# Reshaping a minibinder for a winged helix-turn-helix domain

The surface this binder covers is built around one helix of the target, a winged helix-turn-helix domain from Bacteroides. That helix offers small and hydrophobic side chains, with a glutamate near one end and an arginine near the other. The target's charged N-terminus lies to one side of it, and a pair of strands to the other.

The target sequence: MDKKIVGANAGKVWYALKEIDEISIPELARKLNLSVESTALAVGWLARENKICVGRKNGLIEVYDENHFAFSFG

The starting binder, a helical protein of 94 residues: PSPEERREIRRLLDEILETVKNYASKKTKARLELLISMLKGMPVSIRDLRKVLEIARENPHQPAGVLALLIAAIPKPYADEVMEKLAKANEAMH

Structures and binding changes alike come from a prediction model, and none is measured.

In the starting complex, the binder's fourth helix lies across the target's Ala40, Leu41, Val43 and Gly44. Its second helix meets Glu37, its third helix and the following loop reach Arg56, Leu60 and Ile61, and its fifth helix runs from Arg48 and Trp45 to Asp2 and Lys3. Every swap below is in the binder, and each mutant is made from the running best and compared with it.

Mutant 1. Should the binder carry Met83Ile, its affinity for the target is predicted to rise. Met83, in the fifth helix, rests against the target's Leu41 and Trp45, and isoleucine keeps those partners while adding Val6. A branched, less flexible side chain may simply fit this hydrophobic patch more snugly. The gain comes even though the binder's Ser25 loses its hydrogen bond to Glu37 and its Asn90 shifts from Ser38 and Leu41 to Glu37. This becomes the running best.

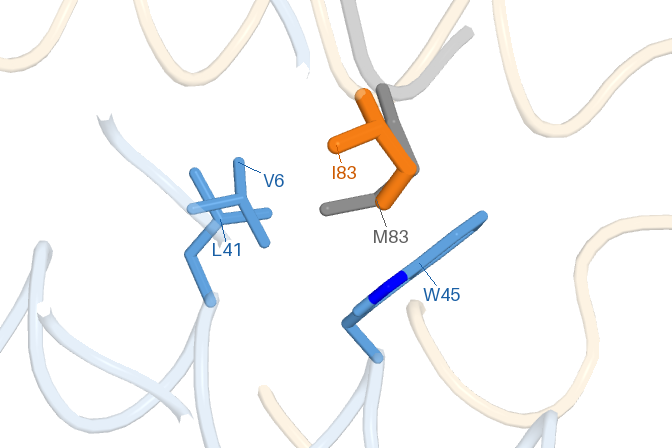
Met83Ile beside the target's Val6, Leu41 and Trp45, with the old side chain gray, the new one orange and target residues blue. Each close-up shows one of several predicted models, with close polar atoms joined by dashes; a bond that most other predictions lack is treated as absent in the text.

Mutant 2. The Glu58Asp, Asn59Tyr, Ala68Tyr variant shows sharply reduced predicted binding. The model cannot place it reliably, so only the old contacts offer clues. Glu58 forms a salt bridge with the target's Arg56, Asn59 leans on Leu60 and Ile61, and Ala68 sits against Ala40 and Val43. A tyrosine may be too large for that last spot, though the other swaps could also contribute.

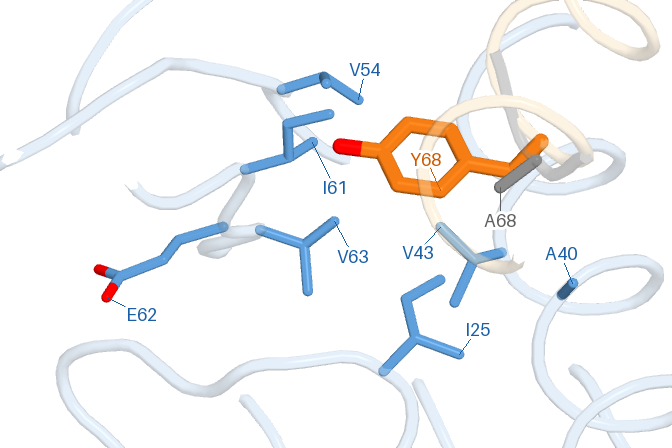
Ala68Tyr, with target residues including Ile25, Ala40, Val43 and Val54.

Mutant 3. Here's the takeaway for Glu84Ser: predicted binding holds about steady. Glu84, in the fifth helix, touches the target's Asp2, and serine replaces that meeting of like charges with a hydrogen bond. The exchange looks attractive, but the contacts do not explain why it earns so little. Glu84 stays.

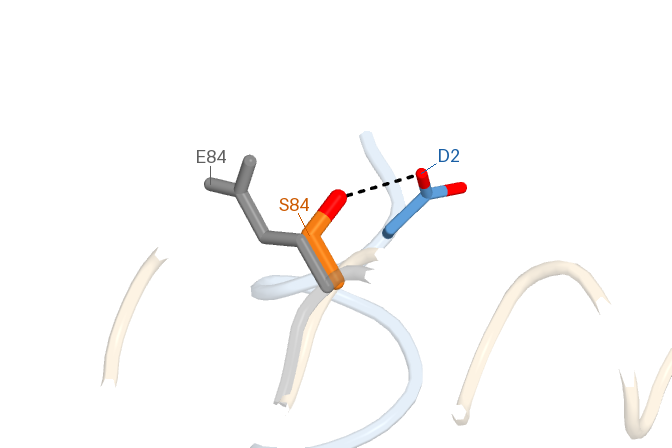
Glu84Ser next to the target's Asp2.

Mutant 4. With Lys27Ser, the binder's affinity is expected to stay roughly where it is. Lys27, in the second helix, lies against the target's Glu37 without forming a salt bridge, while serine makes a hydrogen bond to it. The two arrangements appear to be worth about the same, and the swap is not kept.

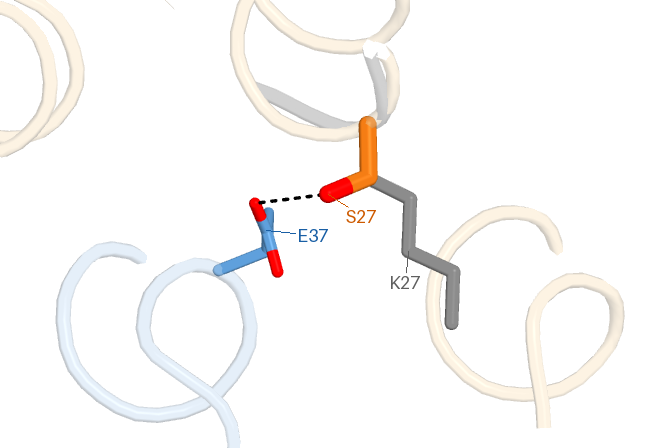
Lys27Ser next to the target's Glu37.

Mutant 5. The Asn59Phe, Glu81Thr, Asn90Ala variant binds less well in the model. Phenylalanine extends the reach of loop position 59 from the target's Leu60 and Ile61 to Arg56 and Gly59. Position 81 has no lasting target contact either way. In the fifth helix, alanine gives up Asn90's hydrogen bond to the backbone of Glu37. That loss is a plausible cost, but it cannot be separated from the effect of the new ring.

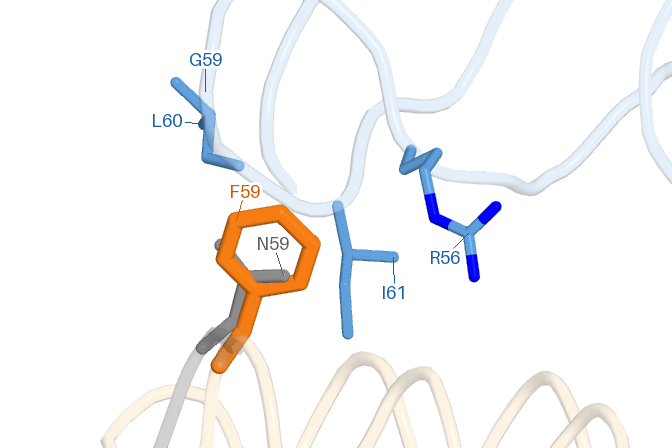
Asn59Phe among the target's Arg56, Gly59, Leu60 and Ile61.

Mutant 6. For Ile55Tyr, Ile71Leu and Ala72Phe together, the takeaway is that predicted binding deteriorates badly. No dependable complex emerges. In the running best, Ile55 touches the target's Ile61, Ile71 covers Leu41 and Gly44, and Ala72 just grazes Gly44, Ala47 and Arg48. Glycine lets a neighboring helix come very close, so reshaping and enlarging the side chains opposite Gly44 may push the helices apart. The tyrosine is a suspect too.

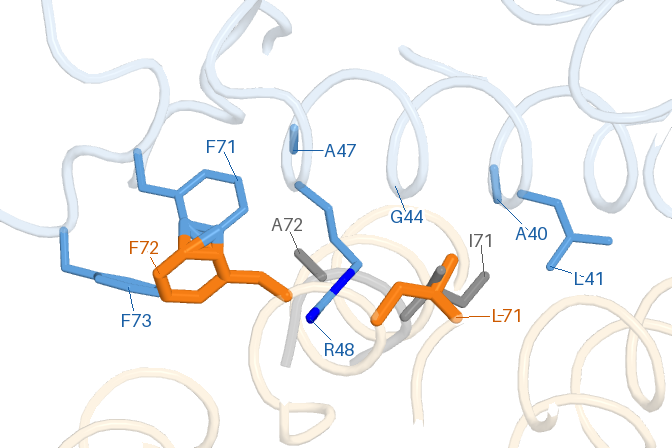
Ile71Leu and Ala72Phe, with target residues including Leu41, Gly44, Ala47 and Arg48.

Mutant 7. Should the binder carry Gln62Phe, Glu84Tyr and Glu91Met, its affinity is predicted to fall. In the loop before the fourth helix, Gln62 hydrogen-bonds to the backbone of the target's Ile61. Phenylalanine touches Leu60 and Ile61 but has no polar group to make that bond. Tyr84 adds Met1 to its contact with Asp2, and Met91 rests on Ile5 as the glutamate did. The added hydrophobic surface may be a poor trade for the hydrogen bond.

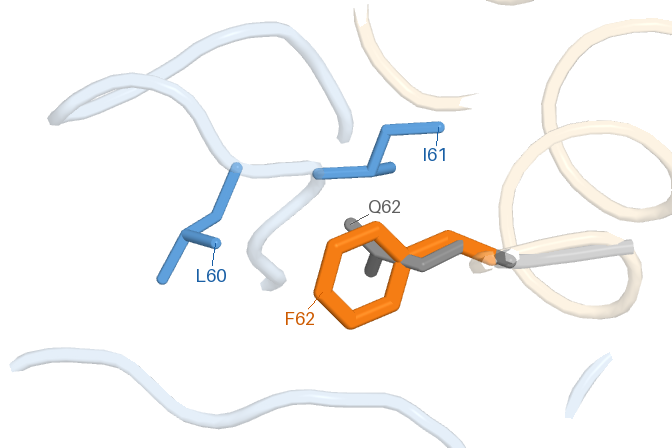
Gln62Phe beside the target's Leu60 and Ile61.

Mutant 8. The Ala73Val, Ile74Leu, Lys76Asp variant shows improved predicted binding. All three positions lie around the end of the fourth helix, near the target's Arg48. Lys76 brings a positive charge to the edge of that arginine, whereas aspartate forms a salt bridge with it. Leu74 preserves the backbone hydrogen bond to Arg48, and Val73 makes no persistent contact. The charge reversal is the likeliest explanation, though it is not tested alone. All three swaps join the running best.

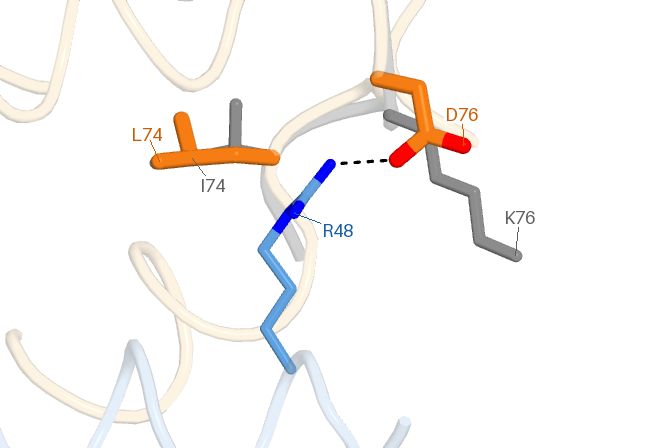
Ile74Leu and Lys76Asp around the target's Arg48.

Mutant 9. Here's the takeaway for Leu69Val, Ala72Glu and Asp80Trp: computed binding weakens. Leu69, in the fourth helix, reaches the target's Val54, which the shorter valine only brushes. Glu72 gains contact with Ala47 and Arg48, including a backbone hydrogen bond. Trp80 lies against Lys3 and Trp45 but forfeits the aspartate's salt bridge to Lys3. The new contacts apparently do not repay the looser packing and the lost charge pair.

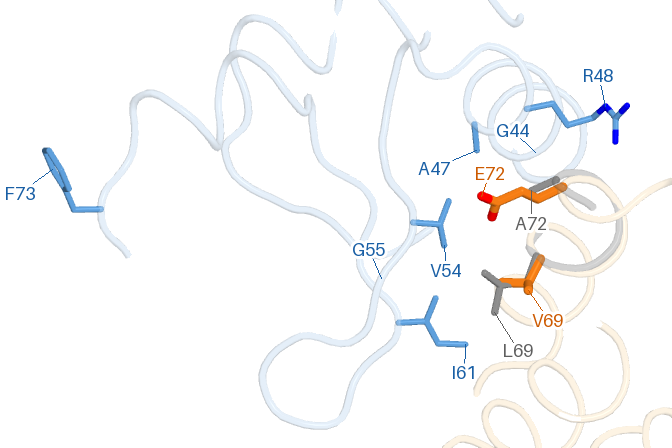
Ala72Glu and Leu69Val, with target residues including Ala47, Arg48 and Val54.

Mutant 10. Give the binder Ala68Tyr, Asp80Glu and Glu91Arg, and its affinity is predicted to plunge. The model finds no convincing way to seat it. In the running best, Asp80 pairs with the target's Lys3, Glu91 touches Ile5, and Ala68 fits against Ala40 and Val43. Ala68Tyr is the only swap shared with mutant 2, which strengthens the suspicion that there is no room here for a ring.

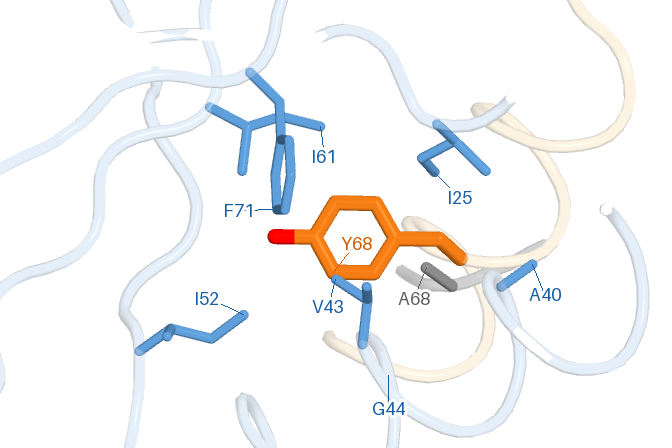
Ala68Tyr, with target residues including Ala40, Val43, Gly44 and Ile61.

Mutant 11. The Thr28Ser, Ala79Tyr, Leu86Lys variant shows much poorer predicted binding, and its position on the target is uncertain. Thr28, in the second helix, hydrogen-bonds to the target's Glu37, while in the fifth helix Ala79 sits against Arg48 and Leu86 against Leu41. Tyrosine could crowd a tight spot, and lysine would put a charge against a hydrophobic partner. Either might do more harm than the modest change to serine.

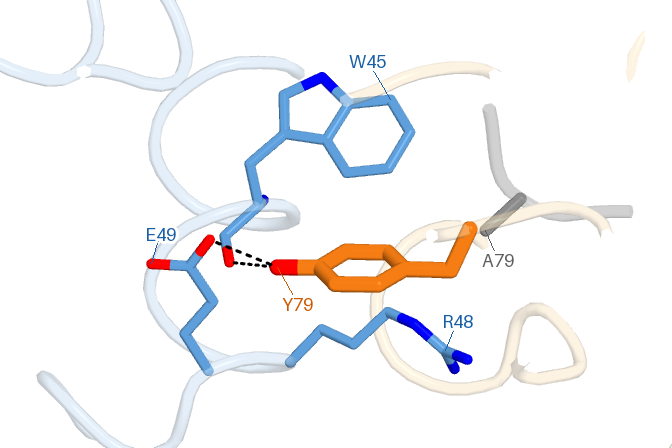
Ala79Tyr near the target's Trp45, Arg48 and Glu49.

Mutant 12. The takeaway for Arg31Leu, Gln62Glu and Glu91Arg is that predicted binding improves. Near the end of the fifth helix, position 91 exchanges contact with the target's Ile5 for a salt bridge to Asp2. Leu31 touches Glu37 as arginine did, and Glu62 keeps both the contact with Leu60 and Ile61 and the hydrogen bond to Ile61's backbone.

The binder's Ser25 also regains its bond to Glu37, and its Ile71 and Ala72 settle against Trp45 and Ala47, although Ile83 slips off Leu41. The salt bridge is an appealing explanation, but the credit belongs to the set, which becomes the running best. Arg91 also appears in mutant 10, so it seems unlikely to be the trouble there.

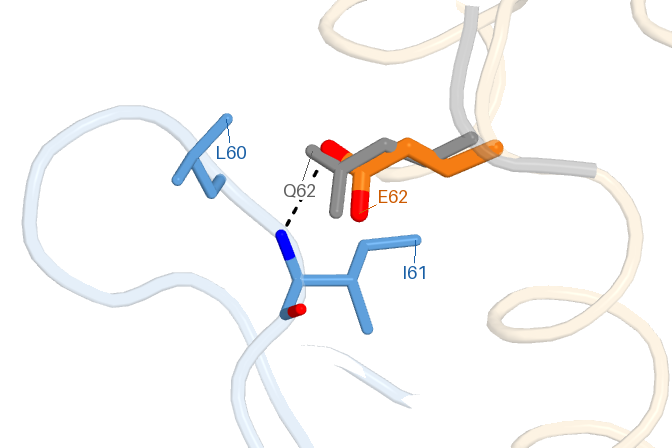
Gln62Glu beside the target's Leu60 and Ile61.

Mutant 13. Should the binder carry Pro75Tyr, its affinity is expected to drop. Pro75 only skims the target's Arg48, and tyrosine finds no stable partner, while the binder's Ile71 loses touch with Trp45. The effect is probably indirect: proline's rigid ring may shape the loop that presents Leu74 and Asp76 to Arg48.

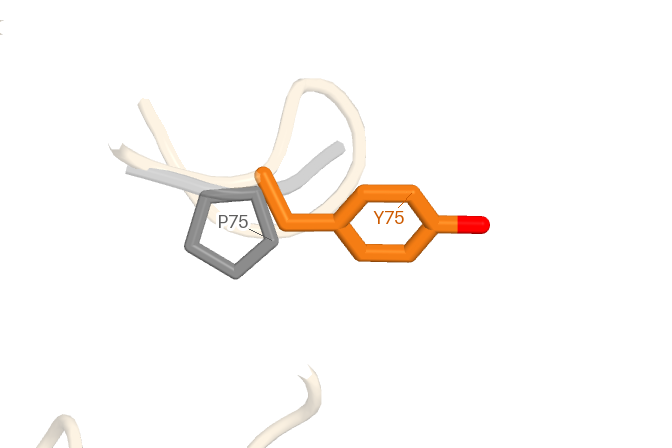
Pro75Tyr, with no target residue close enough to be drawn.

Mutant 14. The Ile55Leu variant shows essentially unchanged predicted binding. From the third helix, leucine keeps the contact with the target's Ile61 and adds Arg56. Nearby, the binder's Leu69 picks up Ile61 while its Glu62 lets go of Leu60. Either aliphatic shape seems to serve, and Ile55 remains.

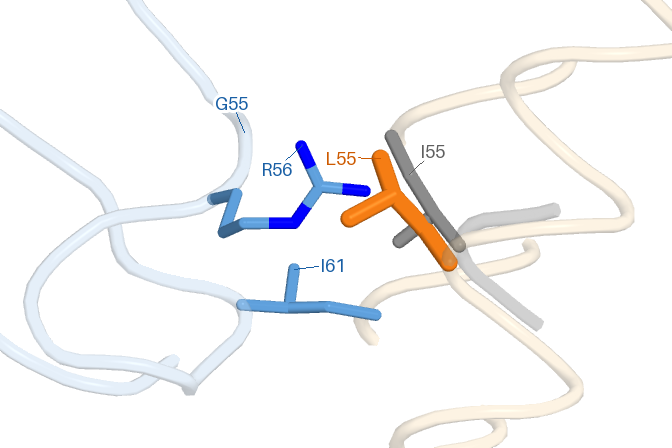
Ile55Leu beside the target's Gly55, Arg56 and Ile61.

Mutant 15. Here's the takeaway for Lys27Arg, Glu62Asn and Arg91Leu: modelled binding deteriorates. Arg27 gains a salt bridge with the target's Glu37. However, the shorter Asn62 loses both Leu60 and the hydrogen bond to Ile61's backbone, and Leu91 gives up the salt bridge with Asp2. As in mutant 7, losing the bond at position 62 accompanies a decline, though again other swaps come with it.

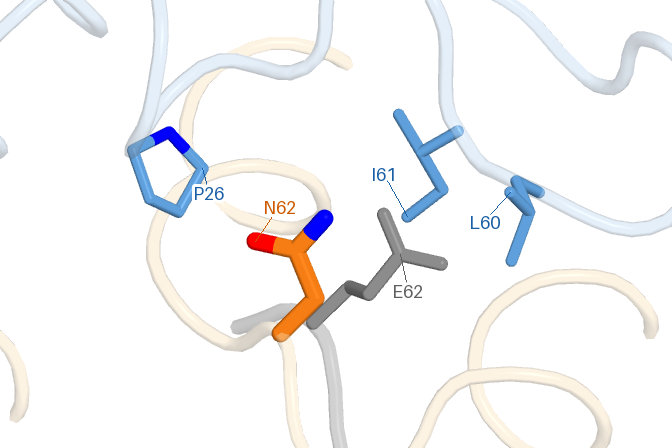
Glu62Asn near the target's Pro26, Leu60 and Ile61.

Mutant 16. With Ala79Arg, the binder's affinity is predicted to fall. Ala79 nestles against the target's Trp45 and Arg48. Arginine stays by Arg48 and reaches Glu49 for a salt bridge, but it leaves Trp45, as does the binder's Ile71. Thr28 also loses its backbone hydrogen bond to Glu37. Taken with the tyrosine in mutant 11, this suggests that a large side chain here disturbs the fit, even when it finds a partner.

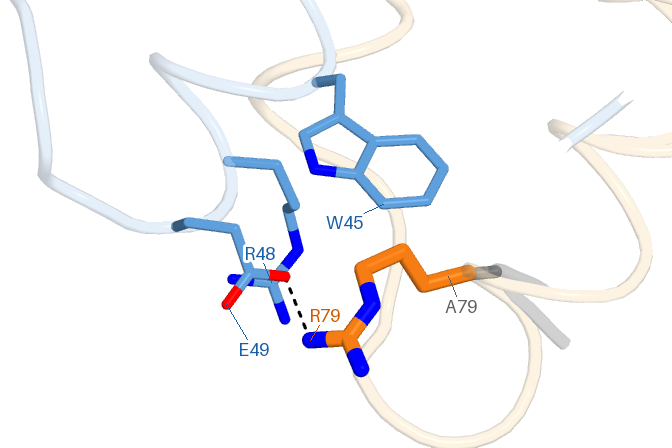
Ala79Arg among the target's Trp45, Arg48 and Glu49.

Mutant 17. The Ile71Ser, Ala72Glu, Asp80Ile variant shows a steep loss of predicted binding. Ile71 covers the target's Leu41, Gly44 and Trp45 at the heart of the interface, where serine makes only glancing contact. Glu72 reaches Ala47 and Arg48 as before, and Ile80 trades the Lys3 salt bridge for contact with Trp45. Mutant 9 has the same glutamate and loses the same bridge with milder consequences, which points to the missing isoleucine at 71 without isolating it.

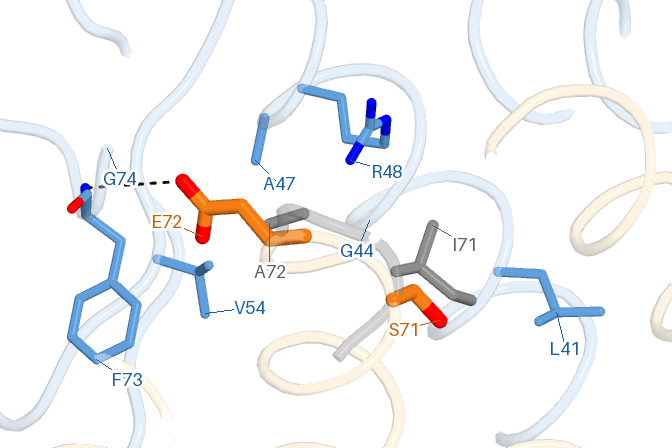
Ala72Glu and Ile71Ser, with target residues including Leu41, Gly44, Ala47 and Arg48.

Mutant 18. For Glu54Lys, Gly65Val and Leu86Met, the takeaway is weaker predicted binding. Glu54, in the third helix, forms a salt bridge with the target's Arg56, which lysine cannot do. Met86 keeps the leucine's contact with Leu41. At the start of the fourth helix, Val65 presses on Ile61 where glycine hardly reached, and the binder's Ile55 loses that residue. Both the reversed charge and crowding by valine could matter.

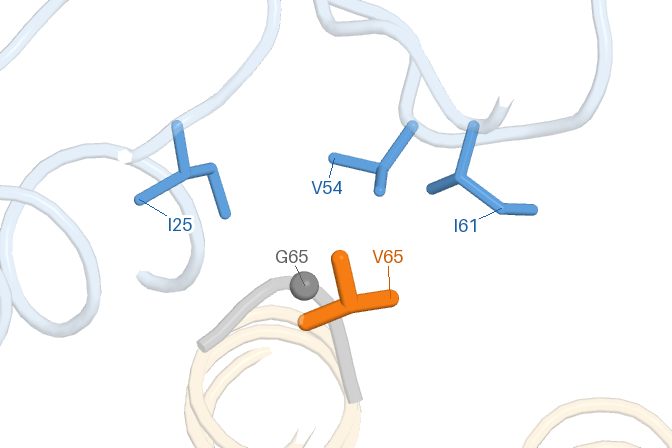
Gly65Val near the target's Ile25, Val54 and Ile61.

Mutant 19. Should the binder carry Leu35Ala, Leu74Ile and Ile83Met, its affinity is expected to decline. The contacts at these positions do not explain it. Position 35 has no regular target partner, Ile74 keeps the backbone bond to Arg48, and Met83 touches Lys3, Val6 and Trp45 just as isoleucine does. Elsewhere, the binder's Ile71 and Ala72 lose Trp45 and Ala47. The result agrees with mutant 1's preference for isoleucine, but trimming Leu35 might also loosen the binder's own fold.

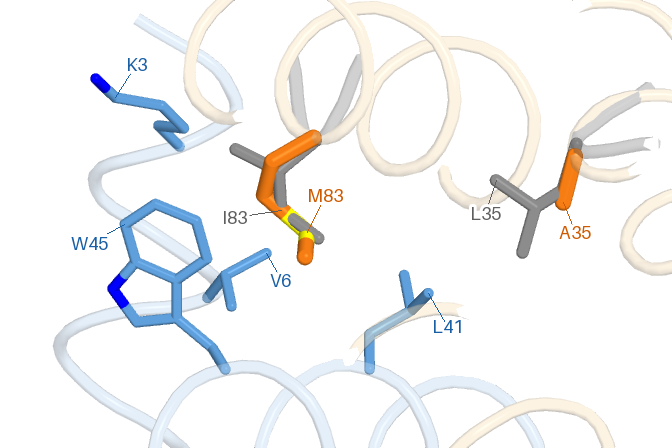
Ile83Met and Leu35Ala, with the target's Lys3, Val6, Leu41 and Trp45.

The best design overall is mutant 12, which carries Arg31Leu, Gln62Glu, Ala73Val, Ile74Leu, Lys76Asp, Met83Ile and Glu91Arg. It is predicted to bind far better than the starting binder, and the model is confident of its interface.

Its sequence: PSPEERREIRRLLDEILETVKNYASKKTKALLELLISMLKGMPVSIRDLRKVLEIARENPHEPAGVLALLIAVLPDPYADEVIEKLAKANRAMH

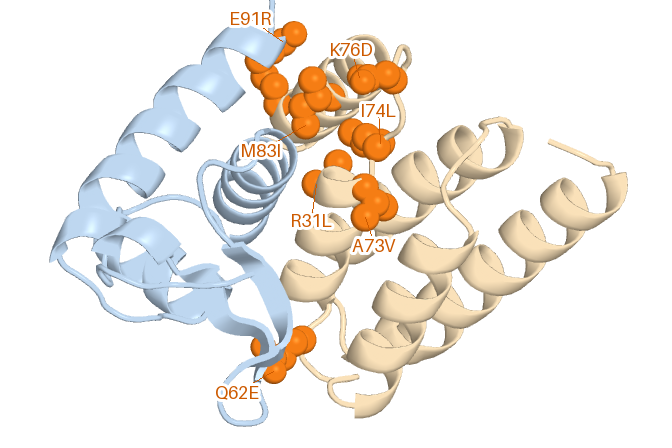
The final complex, with the target pale blue, the binder pale orange and the side chains that differ from the start as orange spheres.

So what does this target want? At the center, the predictions favor close hydrophobic packing. The binder's Ile71 covers the target's Leu41, Gly44 and Trp45, Ile83 meets Val6 and Trp45, Leu86 meets Leu41, and Leu69 reaches Val54. Between these larger side chains, alanines at binder positions 68, 72 and 79 appear to let the helices draw close. The evidence is most direct at 79 and 83, where swaps are tested alone.

Around the rim, the predictions favor matched charges: the binder's Glu54 and Glu58 for the target's Arg56, Asp76 for Arg48, Asp80 for Lys3, and Arg91 for Asp2. They also favor glutamine or glutamate at binder position 62, long and polar enough to reach the backbone of Ile61, and Pro75 in the loop by Arg48. The binder's Ser25 and Thr28 supply hydrogen bonds to Glu37, while positions 27, 55 and 84 each tolerate the one swap tried there alone.

The changes to avoid, on these predictions, are bulk at the close-fitting alanines, a small polar residue at 71, and the exchange of a salt bridge or backbone hydrogen bond for extra hydrophobic surface. Much of that evidence comes from combined swaps, so it is firmer as a pattern than as a verdict on any single residue.